# Fitting a helical minibinder to a DUF3859 domain

How can a helix grip a surface that mixes greasy side chains with hydroxyls and charges? Nonpolar groups favor burial, while polar groups need partners to compensate for the water they lose. This is the problem posed by the strands and loops of a DUF3859 domain-containing protein from Rhodobacterales.

Target: MKHWLAIFSLITLPFAGQAAPDMVSSEIAAIEFGILCAPEAVSTSPAPNTLAGITHVIGDSPQFVANSQIVPAAFGVGFGVRSRARRAEGLDNVTIVITHPPMGDNGTTVQSYTTGIGGGGDGSFSFYQFDYAYELQTGPWSFTALRNGKPLYAVSFEVVAPETLPELAGVCGYVDLLS

Starting binder, 71 residues: MSKFRIDEELEEFLRAAMEELAGDGDLLRRFKNVVQALVALAEADEGLTNEDLREAARSVYEEIIREAEEQ

Predicted structure:
């Protein structure tokens, strides 16, 4: 005689990061974040509140190769946020604030620049790419977008040694030469 | 570079907000993450005031609570 079989599943909550921002304002209609490979820049724009003093302007929309908040510290790897404004005309005068572990000669922990967030298409990208050895700082990083004193979104990342992410360690064609 | 000094009004707001969020570790962590980024900006940008940060932090708190209540 067959009766109810009670299946007790041991519920384990993985600590693996769910892809979730720390906050998203109602002014943002869509958000995506993760790892991308460094796109080719078509020009540069001045950014005096960054260590490099510039930002790269890209022509084509890059695509995320992984929707991960855990990032390998490897050259050619980029990571950050795509967002689209709810307003069709977009949002201007947005400050992107990137926080990170101490880097550079002065132990800088914060960089910022001004941009816009588009209201159509794929929206706009704000990302950081690892170009120089001094940027390969493991630990917590964050992206916060502000406009008129109000946060629009905030996303946290953890940058780790590439050997802890073997599946992503060479995704952009870069490998630590000392392995 | 000057250390940013949190005044009594900002400290009181942050303490009250964190106490309200203390029952949900995820919401508390999210709020702290954003506030830490705002303080870092204020330490680097001498034009930002405690009132600016309090208003920004209030906006974050309200959005986090709104999301949680809509679930």
């Amino acid at each position: 005689m067959k009766h109810w079989l009670a299946i007790f599943s041991l519920i384990t909550l993985p600590f693996a990061g769910q892809a979730a921002p720390d906050m998203v304002s109602s002014e943002i209609a869509a958000i995506e974040f993760g790892i991308l490979c460094a796109p080719e820049a078509v020009s540069t724009s001045p950014a005096p509140n960054t260590l490099a003093g510039i930002t790269h302007v890209i022509g084509d929309s890059p695509q995320f190769v992984a929707n991960s908040q855990i990032v390998p510290a490897a050259f050619g790897v980029g990571f950050g946020v795509r967002s689209r404004a709810r307003r069709a005309e977009g949002l201007d005068n947005v400050t992107i604030v990137i926080t990170h572990p101490p880097m550079g000669d002065n132990g800088t922990t914060v960089q910022s620049y001004t941009t816009g967030i588009g209201g159509g298409g794929d929206g706009s990208f704000s990302f950081y790419q690892f170009d120089y050895a001094y940027e390969l700082q493991t630990g917590p990083w964050s992206f916060t977008a502000l406009r008129n004193g109000k946060p629009l979104y905030a996303v946290s990342f953890e940058v780790v040694a590439p050997e802890t992410l073997p599946e992503l360690a060479g995704v952009c064609g870069y490998v630590d030469l000392l392995s | 570079m000057s250390k940013f000094r949190i005044d009594e009004e900002l400290e009181e707001f942050l303490r009250a907000a964190m106490e309200e969020l203390a029952g949900d570790g995820d919401l508390l962590r999210r709020f702290k993450n954003v506030v830490q980024a705002l303080v870092a900006l204020a330490e680097a940008d001498e034009g930002l005031t405690n009132e600016d940060l309090r208003e920004a932090a209030r906006s974050v708190y309200e959005e986090i609570i709104r999301e949680a209540e809509e679930q």

All structures and effects reported here come from computer prediction, and none from measurement. Each mutant is compared with the reference, the best design so far, which is initially the starting binder.

## S59→R/V60→L

Problem: In binder helix 3, S59 grazes target K150 and P151, and V60 rests on P151. Say we introduce S59→R/V60→L. Is the prediction a gain, a loss or no real change in binding?

Solution: A loss. R59 lies against target K150 and hydrogen-bonds to the N148 backbone, while L60 moves to M23. Neighboring positive charges or the lost proline contact may outweigh the new bond.

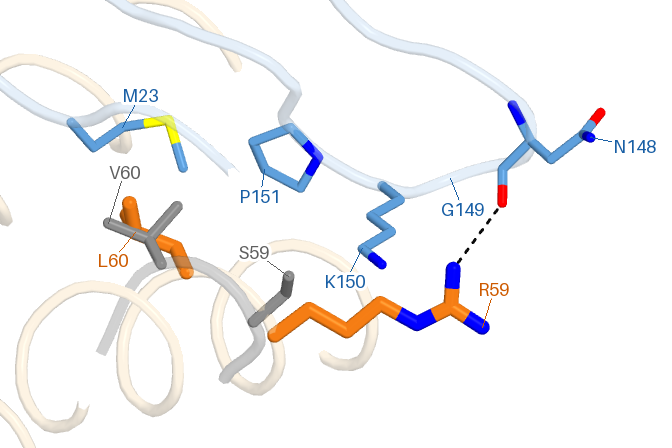
S59→R/V60→L near target M23, N148, K150 and P151, with old side chains gray, new ones orange and target residues blue. In every panel, a dashed line is a polar contact in that particular model; some don't hold up in repeat predictions, and the text doesn't count them.

## L38→N/V60→L

Problem: Binder L38, in helix 2, meets target L146, and V60 meets P151. If L38→N/V60→L were the only difference, would predicted binding stay the same?

Solution: No, it falls sharply, and the model finds no reliable placement. A polar amide probably suits L146 poorly, though V60→L may contribute.

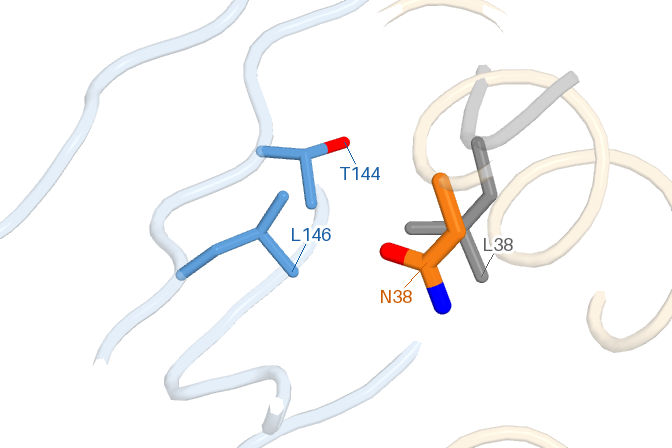
L38→N beside target T144 and L146.

## L41→I/V60→W

Problem: Binder L41, in helix 2, covers target V97, and V60 contacts P151. Is the L41→I/V60→W mutant predicted to bind more tightly?

Solution: No, far more weakly, with no dependable docking. Isoleucine branches near the backbone and tryptophan is bulky, so either could spoil the fit.

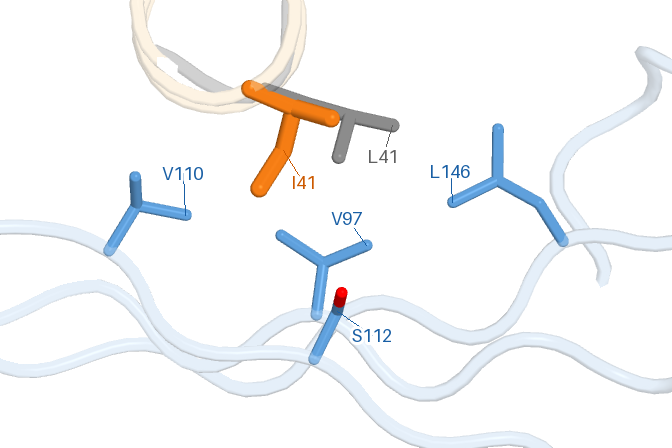
L41→I, overlaid on the earlier pose, near target V97, V110 and L146.

## V34→A

Problem: Binder V34, in helix 2, sits against target A154. Would V34→A disrupt modelled binding?

Solution: Yes, it weakens. A34 hardly reaches A154. Binder R30, L38 and V60 add contacts with the target's P21 backbone, P151 and M23 respectively, but these apparently cannot make up for the space valine filled.

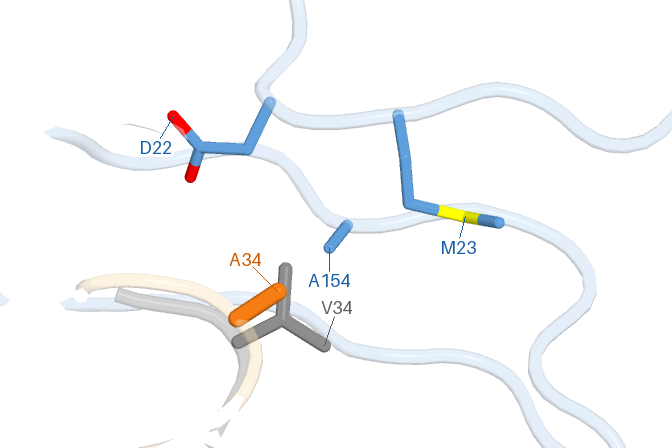
V34→A among target D22, M23 and A154.

## L38→F/V60→L

Problem: Binder L38 leans on target L146, and V60 on P151. Say we make L38→F/V60→L. Should we expect gain, loss or no real change?

Solution: A large predicted loss. F38 spans target L146 and P151, L60 meets M23, and binder N33 loses its packing against D22. The larger side chains may pry at the interface, but their effects cannot be separated.

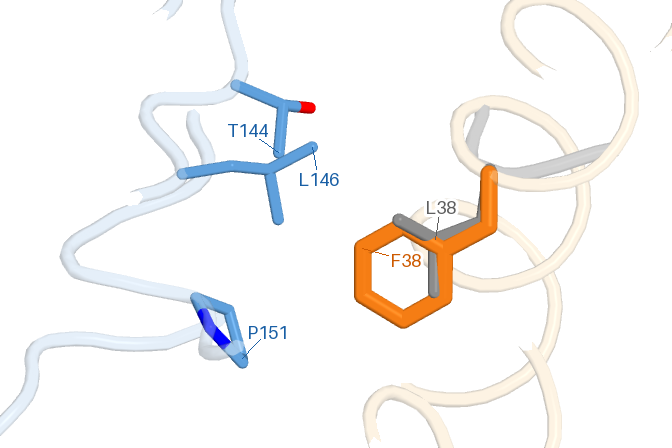
L38→F near target T144, L146 and P151.

## L41→H

Problem: Binder L41 contacts target V97. With L41→H alone, would computed binding stay the same?

Solution: No, it increases, and this mutant becomes the reference. H41 keeps the V97 contact, while binder L38 loosens from L146. A flat, partly polar ring may suit this mixed surface, although the contacts do not explain the gain.

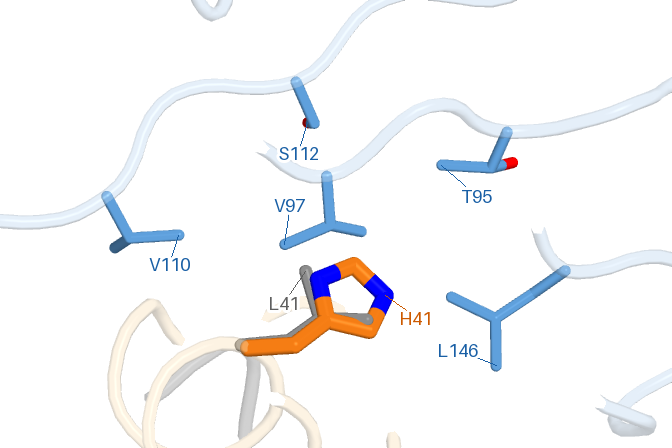
L41→H near target T95, V97, V110 and L146.

## A56→N/E67→S

Problem: In binder helix 3, A56 touches target P151, while E67 has no lasting contact. Is A56→N/E67→S predicted to bind more tightly?

Solution: No, more weakly. N56 meets target K150 and hydrogen-bonds to the G149 backbone, and S67 stays free. The binder shifts, gaining contacts but losing its packing at N33, V34 and H41 against target D22, A154 and V97, plausibly a poor trade.

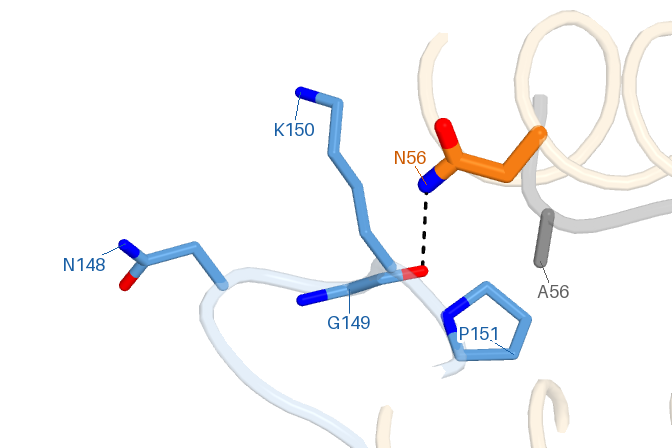
A56→N beside target G149, K150 and P151.

## L38→N/H41→V

Problem: Binder L38 now only brushes target L146 and P151, and H41 lies on V97. Would L38→N/H41→V disrupt predicted binding?

Solution: Yes, severely, and no credible pose emerges. Both mutants containing N38 fare badly, as do both with a beta-branched residue at 41, but none isolates the cause.

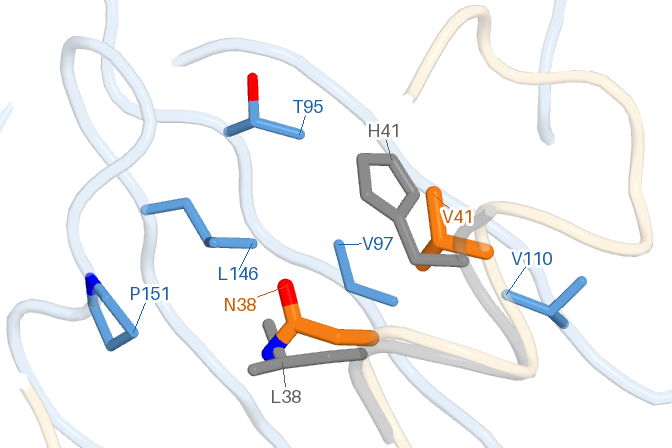
L38→N/H41→V, overlaid on the earlier pose, near target V97, L146 and P151.

## N33→Y/A56→L

Problem: Binder N33, in helix 2, hydrogen-bonds to target D22 and S156, and A56 touches P151. Say we introduce N33→Y/A56→L. Does the model give a gain, a loss or no real change?

Solution: A large loss, with a shifted pose. Y33 lies against D22 and S156 without either hydrogen bond, and L56 contacts target G149 and K150. Losing the amide's bonds may be costly.

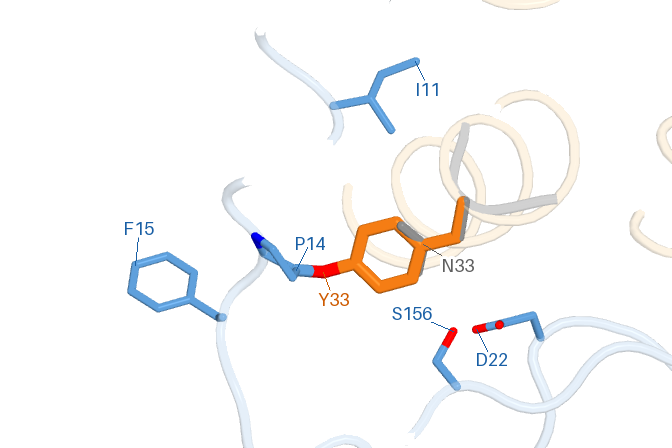
N33→Y near target P14, D22 and S156, with the old binder overlaid on the new pose.

## A44→S/E69→S

Problem: Binder A44, in helix 2, skims target V110, and E69, in helix 3, makes no regular contact. With A44→S/E69→S, would predicted binding stay the same?

Solution: Yes, roughly, so the reference stands. Both serines behave like their predecessors, and binder L38 settles back on L146. These peripheral positions seem to tolerate a small hydroxyl.

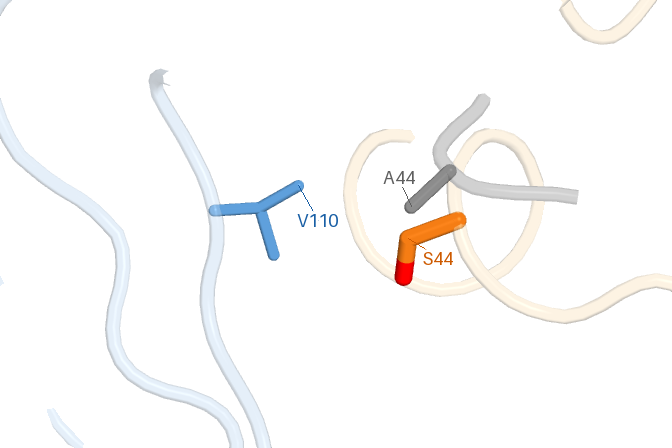
A44→S beside target V110.

## R66→E

Problem: Binder R66, in helix 3, lightly touches target V24, S25 and S26. Is the R66→E mutant expected to bind more tightly?

Solution: No, predicted binding is essentially unchanged, and the replacement is dropped. E66 has no persistent contact, while binder L38 regains L146. The arginine probably contributes little.

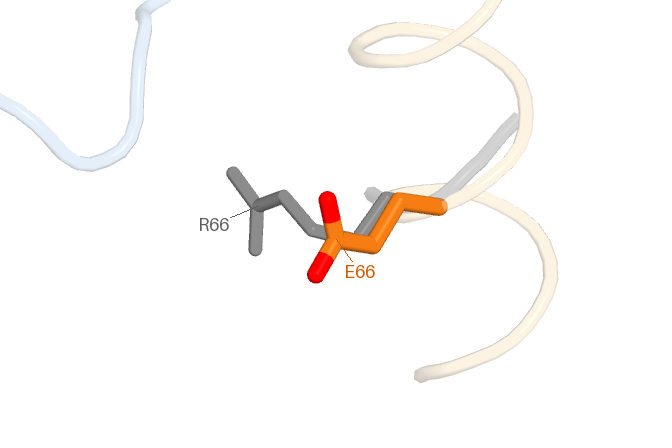
R66→E, with the old binder overlaid on the new pose and no target residue close enough to draw.

## K32→E/Q36→S

Problem: Neither K32 nor Q36, in binder helix 2, touches the target consistently. Would K32→E/Q36→S disrupt computed binding?

Solution: No, it improves, and the pair joins H41 in the reference. Neither new residue makes a steady contact, but binder L38 now nestles against target L146 and P151. The benefit may be indirect and cannot be assigned to either replacement.

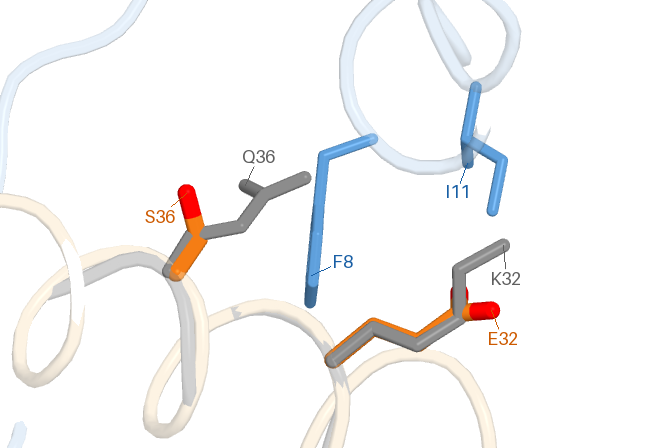
K32→E/Q36→S near target F8 and I11, with the old binder overlaid on the new pose.

## I6→M/D45→T

Problem: Binder loop residues I6 and D45 have no stable target contacts. Say we make I6→M/D45→T. Is a gain, a loss or no real change predicted?

Solution: A gain, so both enter the reference. M6 and T45 also lack stable contacts, leaving the improvement unexplained.

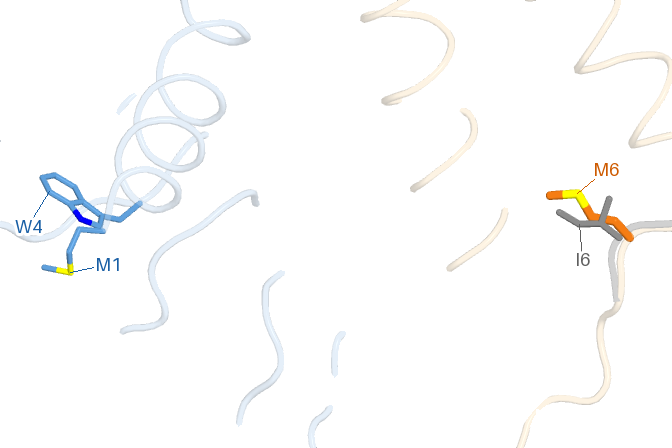
I6→M near target M1 and W4.

## R30→D/I64→L

Problem: Binder R30, in helix 2, lies along target D22 and hydrogen-bonds to its backbone. I64, in helix 3, grazes D22 and M23. With R30→D/I64→L, would modelled binding stay the same?

Solution: No, it drops steeply, and the pose moves. D30 puts a negative charge beside D22, while L64 loses touch with the target. Repulsion and the missing hydrogen bond are likely causes, though neither replacement is tested alone.

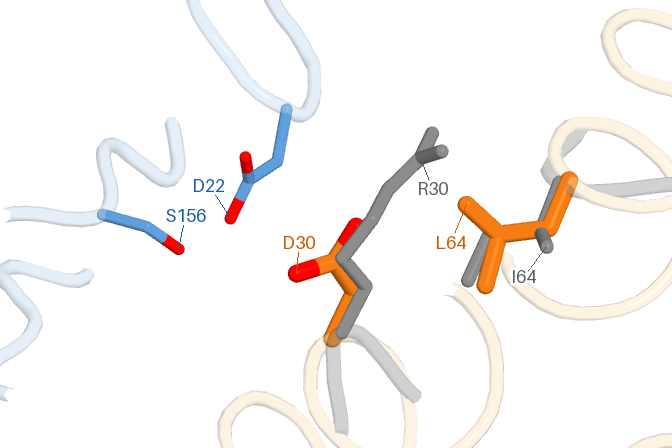
R30→D/I64→L near target D22 and S156, with the old binder overlaid on the new pose.

## H41→Q

Problem: Binder H41 now contacts both target V97 and L146. Is the H41→Q mutant predicted to bind more tightly?

Solution: No, much more weakly. Q41 keeps V97 but loses L146. Binder A40 gains target V110, and V60 leaves M23. Since histidine outperforms both leucine and glutamine, ring shape may matter more than polarity alone.

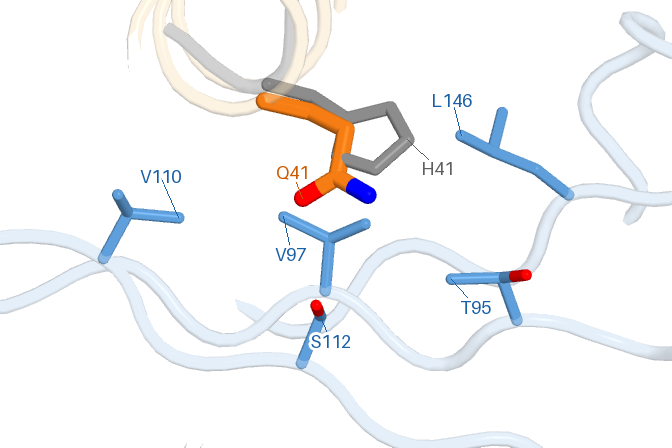
H41→Q near target V97, V110 and L146.

## A56→L

Problem: Binder A56 rests on target P151. Would A56→L disrupt predicted binding?

Solution: No, it looks undisturbed, and the reference stays. L56 reaches target G149 and K150, and binder S59 gains P151, while L38 loses P151 and H41 loses L146. These changes seem to cancel. This points to N33→Y as the main liability in N33→Y/A56→L, although that mutant has an earlier background.

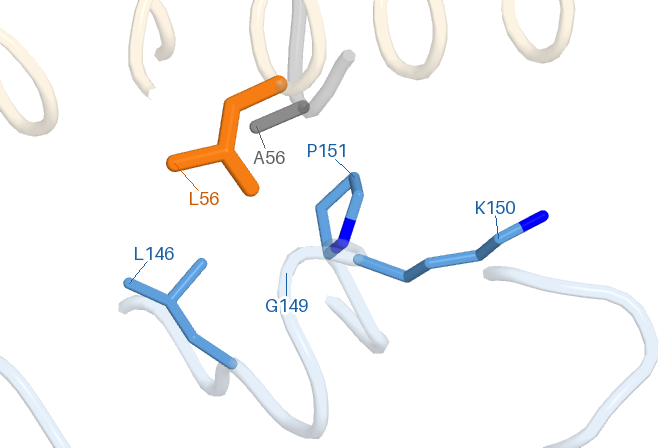
A56→L near target G149, K150 and P151.

## What this target wants from a binder

The best design carries I6→M/K32→E/Q36→S/L41→H/D45→T. Its predicted binding is far better than the starting binder's, and its interface is modelled with confidence.

Final binder: MSKFRMDEELEEFLRAAMEELAGDGDLLRRFENVVSALVAHAEATEGLTNEDLREAARSVYEEIIREAEEQ

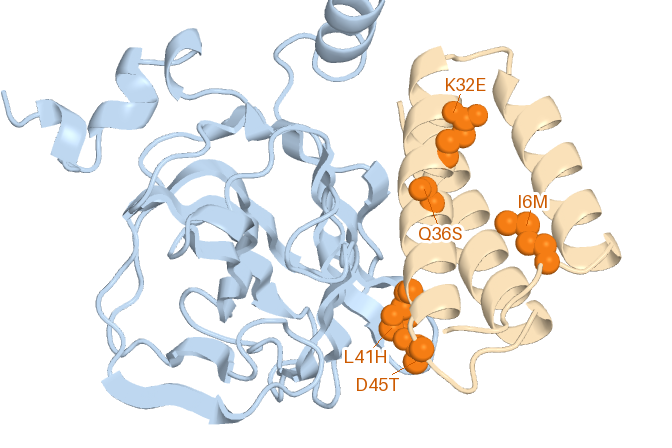
The final complex, with the target pale blue, the binder pale orange and side chains that differ from the start as orange spheres.

The predictions favor hydrogen-bond donors facing target D22: binder R30 for its backbone and the compact amide of N33 alongside. They also favor moderately sized nonpolar residues, with binder V34 on target M23 and A154, L38 on L146 and P151, and V60 on M23 and P151, though positions 38 and 60 are only tested in pairs. At binder position 41, histidine does best, spanning target V97 and L146.

Binder positions 44, 66 and 69 tolerate the replacements tried, and 56 accepts alanine or leucine. The pairs E32/S36 and M6/T45 help without steady contacts of their own.

The clearest things to avoid are alanine at 34 and glutamine at 41. Paired replacements also caution against an acid at 30, tyrosine at 33, asparagine or phenylalanine at 38, beta-branching at 41 and extra bulk at 60.